Side-chain substitutions in a minibinder against a bacterial ChrR cupin-like protein

The starting design is a 69-residue minibinder with two helices and a short C-terminal strand, directed at a bacterial ChrR cupin-like domain-containing protein. Nothing here rests on binding measurements; every structure and outcome is a computed prediction.

Target sequence: MESSWKSFRVDPVSAPWEPARYNVVVEDGREYGRWRRVLRRHSHGLTVISRYKAPPGKAWKIVGKAPELGEEVFIMEGAYYNGSGRVIAGPGTFMFNAPGAVHGGICRDLTLFIHCCSGEPDELLSVDLVDFETKEDPPASGVQIAIAGK

Starting binder sequence: MDYSNFTLEEFARLMAERFLAYMDAVLNGEDFSDEEIERIYEEYYEVREAFREFYERNFGPGGYVYFSD

Predicted complex (target, then binder):
């Protein structure tokens, strides 16, 4: 794939938000769901910013399957929560999802920087909008690297 | 590069540091040429592929890694 050596890039501030496949709720003229902004594409991967937004009192409960060559996720804003309402990964967390890894989380207002090696995003196995109460706030930003499967 | 003596945490830390450099270059793109971004990406990609192979060899496919405090 040397012919695709030169990737394209867009200004991350001006890049358009593209609606994801689930914009499920409009309240008071506001849309909630998922959007993404494609920042780079080349033979080794796709780089995007993804943003989730849930209505007040609700959250997105998401189960996904990592793409064929895996993906890396960095939490820029917000957090993933467990079912008890506690933070399991906050801002500054770096995650690597191995190829085919089934992973999930609960999120409200979440912004992610994502790299997918295959150029394909993860496969969404389920997406539910649920009533949800947090039991803690996300920590302040910082770099965290988590090791799953302990 | 020789990763033979890396622990899982050391390996994951290096990969994350290279990823953060890539993220910075992409998000602050006016400070970086396309060639600089590609070099930073290639440095990250090398470690990323080594880490993926290490992880799959030691823990099998189908998981994720994140660093806890």

The binder's first helix lies across the target's β-strands, with Phe19, Tyr22 and Met23 against a surface that includes target Phe74, Phe94 and Phe113. The second helix meets more polar ground, where binder Glu38 pairs with target Arg40, and binder Tyr44 and Arg48 engage target Glu72. The strand runs alongside the target's backbone near Phe96.

Trial 1. If F19W goes ahead, the starting design is predicted to remain the better binder. Binder Phe19, in the first helix, rests on target Glu72, Phe74, Phe94, Phe113 and His115. Tryptophan keeps all of these but Phe74, and neighbouring binder Ala16 loses target Phe94. The larger indole probably fits this enclosed site less well, and phenylalanine stays.

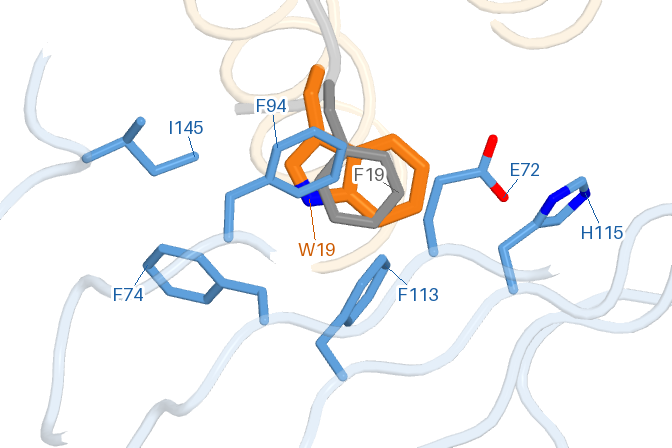
F19W beside target Phe74, Phe94 and Phe113, with the old side chain gray, the new one orange and target residues blue. These views use one predicted model apiece and draw its polar contacts as dashes; the text counts only contacts that most of the models share.

Trial 2. M23E+R48G is probably detrimental to predicted binding, though the result is uncertain. Glutamate still touches target Phe74 and Phe113, as binder Met23 does, but brings a charge to their nonpolar rings. In the second helix, glycine gives up binder Arg48's salt bridge to target Glu72 and its hydrogen bonds to the backbone of target Leu69 and Gly70. Either could be costly, and neither is kept.

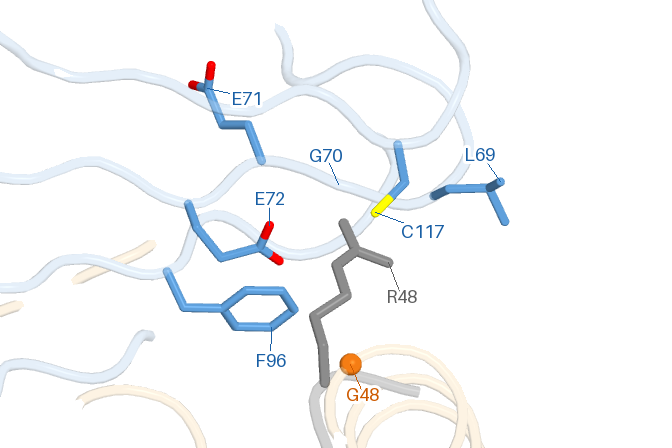
R48G near target Leu69, Gly70, Glu72 and Cys117.

Trial 3. With V26L+S68N, the modelled complex seems just as tightly bound. Binder Val26, late in the first helix, touches target Leu39 and Phe113, and leucine reaches further to target Arg9, Arg40 and Thr47. In the tail, binder Ser68 only grazes target Ala146, and asparagine finds no lasting partner. The wider contact brings no evident gain, so the pair is set aside.

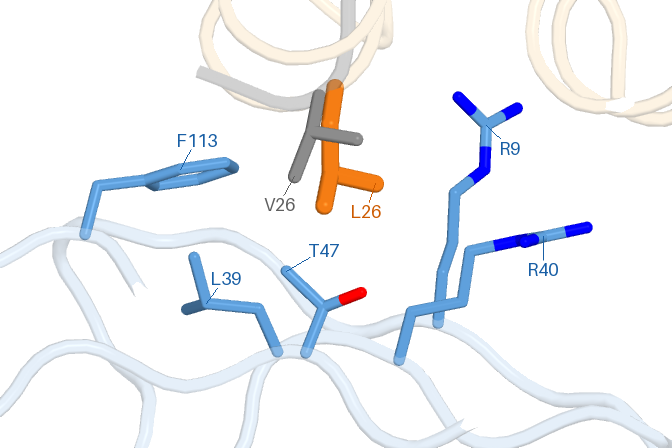
V26L among target Arg9, Leu39, Arg40, Thr47 and Phe113.

Trial 4. If Y64F is made, the starting design is expected to be matched as a binder. On the binder's strand, either ring lies against target Asn97 and His103, and phenylalanine also reaches target Ala148. The hydroxyl appears dispensable, but removing it offers no advantage, and tyrosine remains.

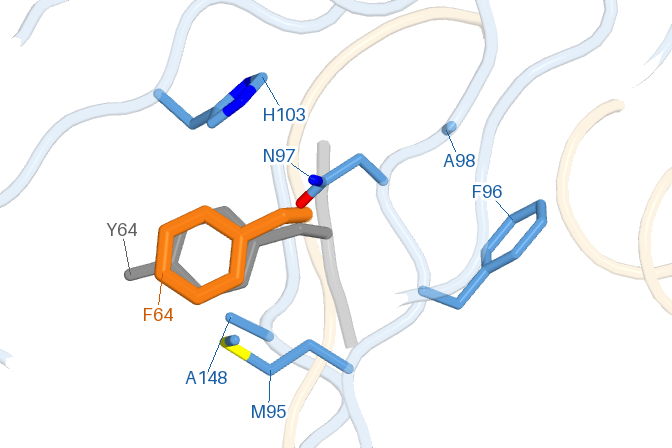
Y64F beside target Asn97, His103 and Ala148.

Trial 5. V26A is likely neutral for predicted binding and is not adopted. Alanine keeps contact with target Phe113 but no longer reaches target Leu39. Since both a larger and a smaller side chain are tolerated, binder position 26 seems to depend little on size.

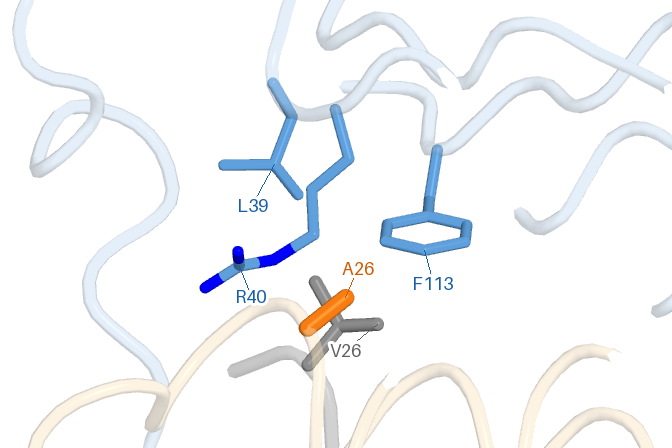
V26A near target Leu39, Arg40 and Phe113.

Trial 6. With A16R+Y64Q, the complex seems more tightly bound in the prediction. In the first helix, arginine retains alanine's contact with target Phe94, loses target Ile145 and hydrogen-bonds to the backbone of target Gly92. On the strand, glutamine gives up target His103 but hydrogen-bonds to target Asn97, a natural pairing of two amides. The binder also shifts, and its Glu42 bonds to target His44, so the gain cannot be assigned to either substitution. Both are carried forward.

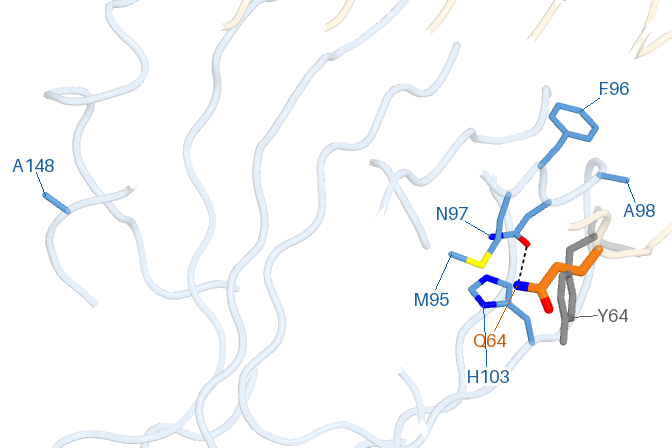
Y64Q near target Asn97 and His103.

Trial 7. If E42M+Y44N goes ahead, the best design so far is predicted to stay the better binder. Both positions lie in the second helix. Methionine cannot replace binder Glu42's hydrogen bond to target His44, while asparagine still bonds to target Glu72 but lacks the tyrosine ring that lay against it. Binder Tyr45 also loses target His44 and Cys117, suggesting a less snugly seated helix. The pair is dropped.

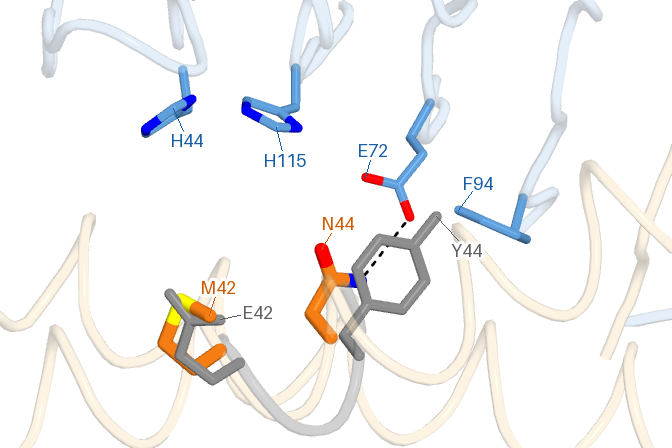
E42M+Y44N with target His44, Glu72, Phe94 and His115.

Trial 8. L27P+E38D is expected to be detrimental to binding relative to the best design so far. Binder Leu27, at the end of the first helix, covers target Pro12, Met76, Phe113 and Ile145, whereas proline touches only target Phe8, and the binder shifts. Aspartate preserves binder Glu38's salt bridge with target Arg40. Lost nonpolar cover, perhaps with helix distortion by proline, is the likelier cause, though it is not isolated. Neither substitution is retained.

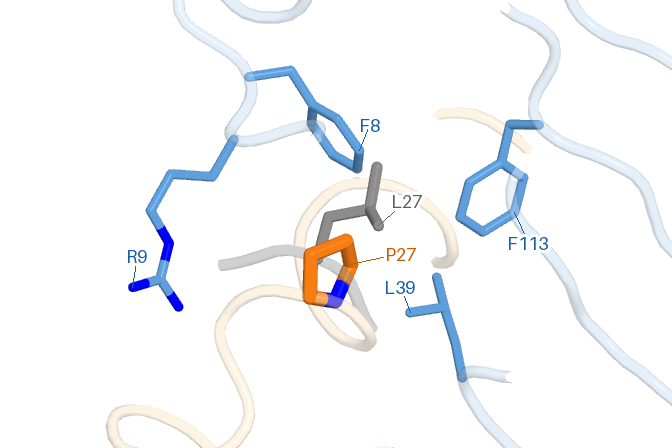
L27P near target Phe8, Leu39 and Phe113, with the old binder laid onto the new pose.

Trial 9. With E42S+V65M, the computed complex seems no more or less tightly bound, and the pair is left behind. Serine loses binder Glu42's hydrogen bond to target His44, although binder Tyr45 gains one. On the strand, methionine keeps valine's backbone pairing with target Phe96, which needs no particular side chain. Glu42 thus looks expendable, pointing tentatively to Y44N as the liability in trial 7.

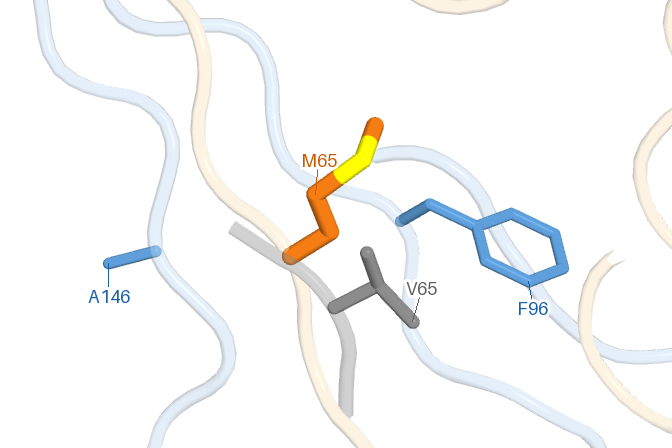
V65M beside target Phe96 and Ala146.

Trial 10. Should L27A+R48Y be made, the best design so far is predicted to remain ahead. Alanine loses all of binder Leu27's nonpolar contacts. Tyrosine at binder position 48 keeps a hydrogen bond to the backbone of target Leu69 and adds contact with target Phe96, but forms neither a salt bridge nor a hydrogen bond with target Glu72. The binder shifts, and its Arg52 leaves target Phe96 and Pro99. Either substitution could be responsible, and both are discarded.

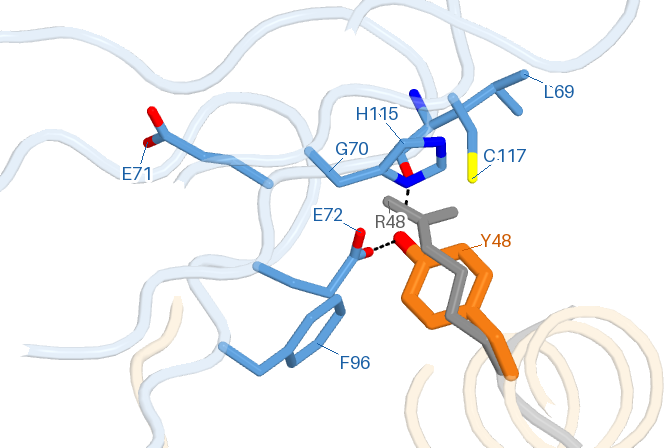
R48Y near target Leu69, Glu72, Phe96 and Cys117.

Trial 11. M23D+S68T is likely to be severely detrimental, as the prediction yields no reliable placement of the binder. Binder Met23 lies on target Phe74 and Phe113, while binder Ser68 has no steady partner. Aspartate would hold a charge close to the helix backbone against aromatic rings, where water could hardly reach it. That is the more plausible cause, though threonine's part is not separated. Neither is kept.

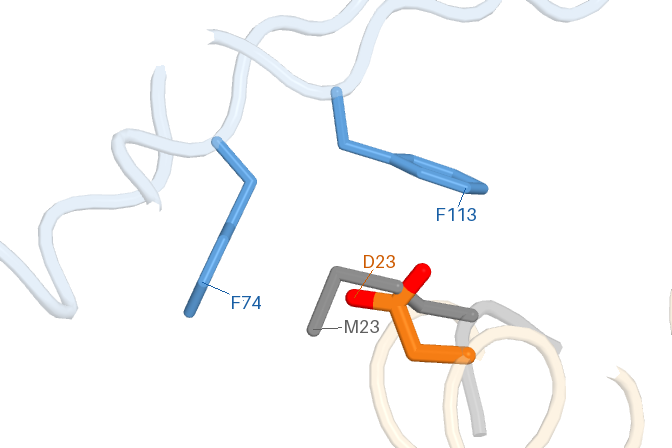
M23D beside target Phe74 and Phe113, with the variant laid onto the earlier design's pose.

Trial 12. With Y41F+R48H, the modelled complex seems more tightly bound. In the second helix, phenylalanine keeps tyrosine's contacts with target His42, His44 and His115, shedding the hydrogen bond to His115. Histidine replaces arginine's salt bridge to target Glu72 with a hydrogen bond and still bonds to the backbone of target Leu69. Binder Met15 gains target Glu72 and Phe96, and binder Tyr44 gains target His115. The smaller side chains may let the helices settle closer, but their shares are unknown. Both join the best design so far.

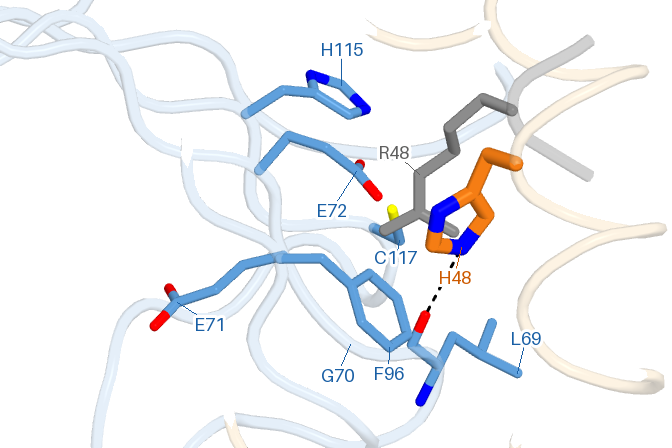
R48H near target Leu69, Glu72 and Cys117.

Trial 13. If F67L goes ahead, the best design so far is predicted to be outperformed. On the binder's strand, leucine preserves phenylalanine's backbone pairing and side-chain contact with target Phe94. It adds a backbone hydrogen bond to target Gln144 and contact with target Ile145. A smaller nonpolar side chain apparently lets the strand fit between these two target segments. The gain belongs to this single substitution, which is carried forward.

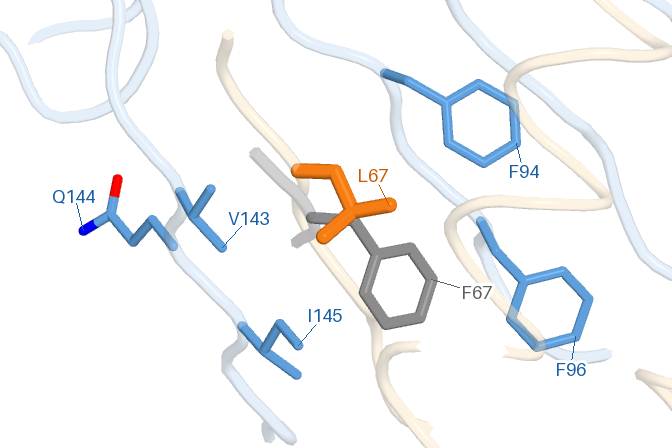
F67L among target Phe94, Gln144 and Ile145.

Trial 14. L27D+R52K is expected to be highly detrimental to binding, and no bound arrangement is modelled with confidence. Binder Leu27 now covers target Phe8, Met76 and Phe113, a nonpolar patch ill suited to aspartate. Binder Arg52, in the second helix, bonds to the backbone of target Leu69 and touches target Phe96 and Pro99; lysine at least preserves its charge. Aspartate is the stronger suspect, and the pair is rejected.

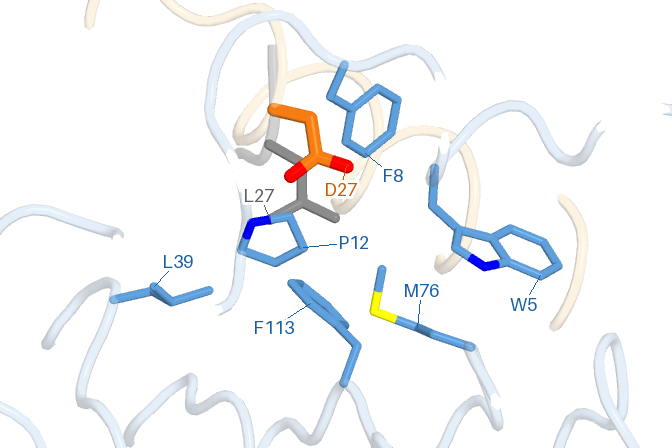
L27D near target Phe8, Met76 and Phe113, with the variant laid onto the earlier design's pose.

Trial 15. With Y22Q+D69H, the predicted complex seems far more loosely bound. Binder Tyr22, in the first helix, lies against target Arg40, Thr47 and Phe113 and hydrogen-bonds to target His42 and Thr47. Glutamine merely brushes target Phe113 and His115. At the binder's C terminus, histidine keeps aspartate's backbone bond to target Gly142, so losing tyrosine's ring and hydroxyl probably explains most of the decline. Neither is adopted.

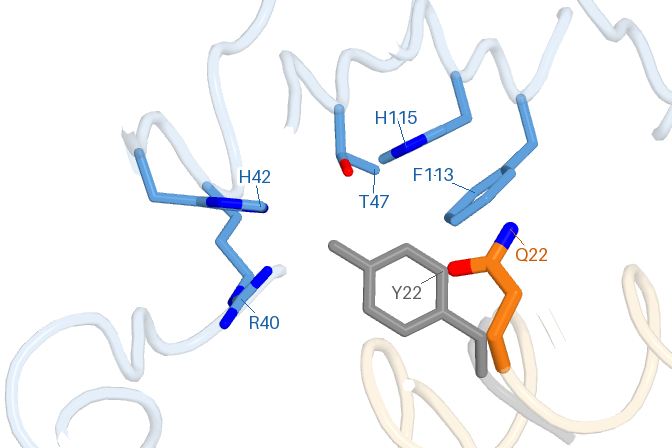
Y22Q near target Arg40, His42, Thr47 and Phe113.

Trial 16. If R16A+Y66F is made, the best design so far is expected to be equalled, and it stays unchanged. Alanine keeps target Phe94 but forfeits arginine's bond to the backbone of target Gly92. On the strand, phenylalanine retains tyrosine's contacts with target Ala89 and Met95, while a backbone bond to target Ile145 disappears. Unless the two effects cancel, binder Arg16 contributes little at this stage.

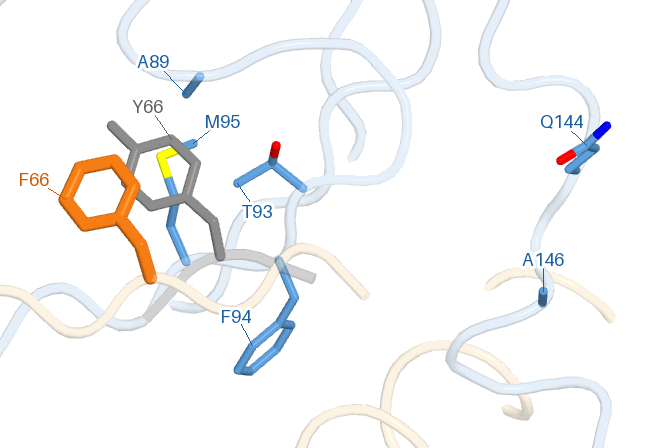
Y66F beside target Ala89 and Met95.

Trial 17. R52T+D69N is likely neutral for computed binding and is not taken up. Threonine keeps only target Pro99 from binder Arg52's contacts, and asparagine exchanges binder Asp69's backbone bond to target Gly142 for contact with target Gly92. Both positions appear tolerant, which supports the suspicion that L27D and Y22Q drove the losses in trials 14 and 15.

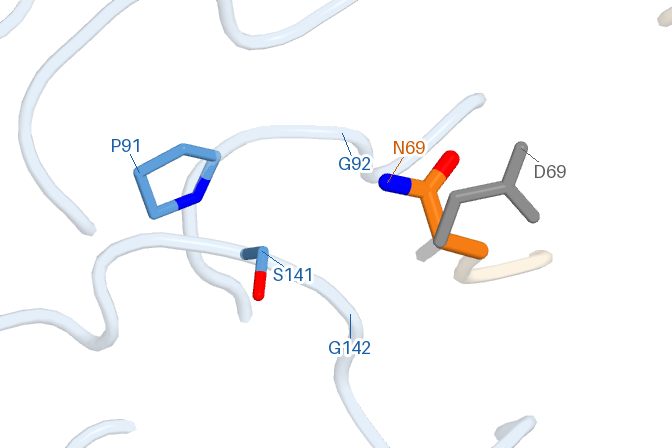
D69N near target Gly92 and Gly142.

The best design overall comes from trial 13 and carries A16R+Y41F+R48H+Y64Q+F67L. It is predicted to bind far better than the starting design, with a confidently modelled interface.

Final binder sequence: MDYSNFTLEEFARLMRERFLAYMDAVLNGEDFSDEEIERIFEEYYEVHEAFREFYERNFGPGGQVYLSD

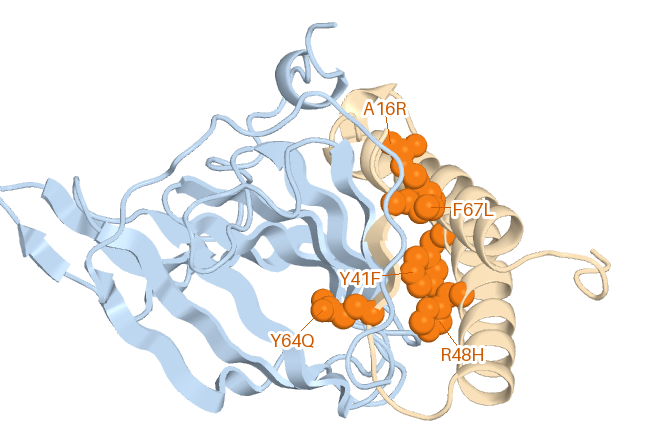
The whole final complex, with the target pale blue, the binder pale orange and side chains that differ from the start as orange spheres.

The predictions favor a first helix that covers the target's aromatic surface, with phenylalanine rather than tryptophan at binder position 19 and nonpolar Met23 and Leu27 over target Phe74, Met76 and Phe113. Binder Tyr22 supplies both a ring and a hydroxyl near target His42 and Thr47. In the second helix, they favor aromatic residues at 41 and 44 and a hydrogen-bonding partner for target Glu72 at 48, with histidine serving well alongside Phe41. The strand does best with its backbone paired to the target, glutamine at 64 and leucine at 67. Binder positions 16, 26, 42, 52, 65, 66 and 69 appear more forgiving. On evidence from paired substitutions, the changes most worth avoiding are acidic residues at 23 or 27, proline or alanine at 27, and loss of the tyrosine at 22 or 44.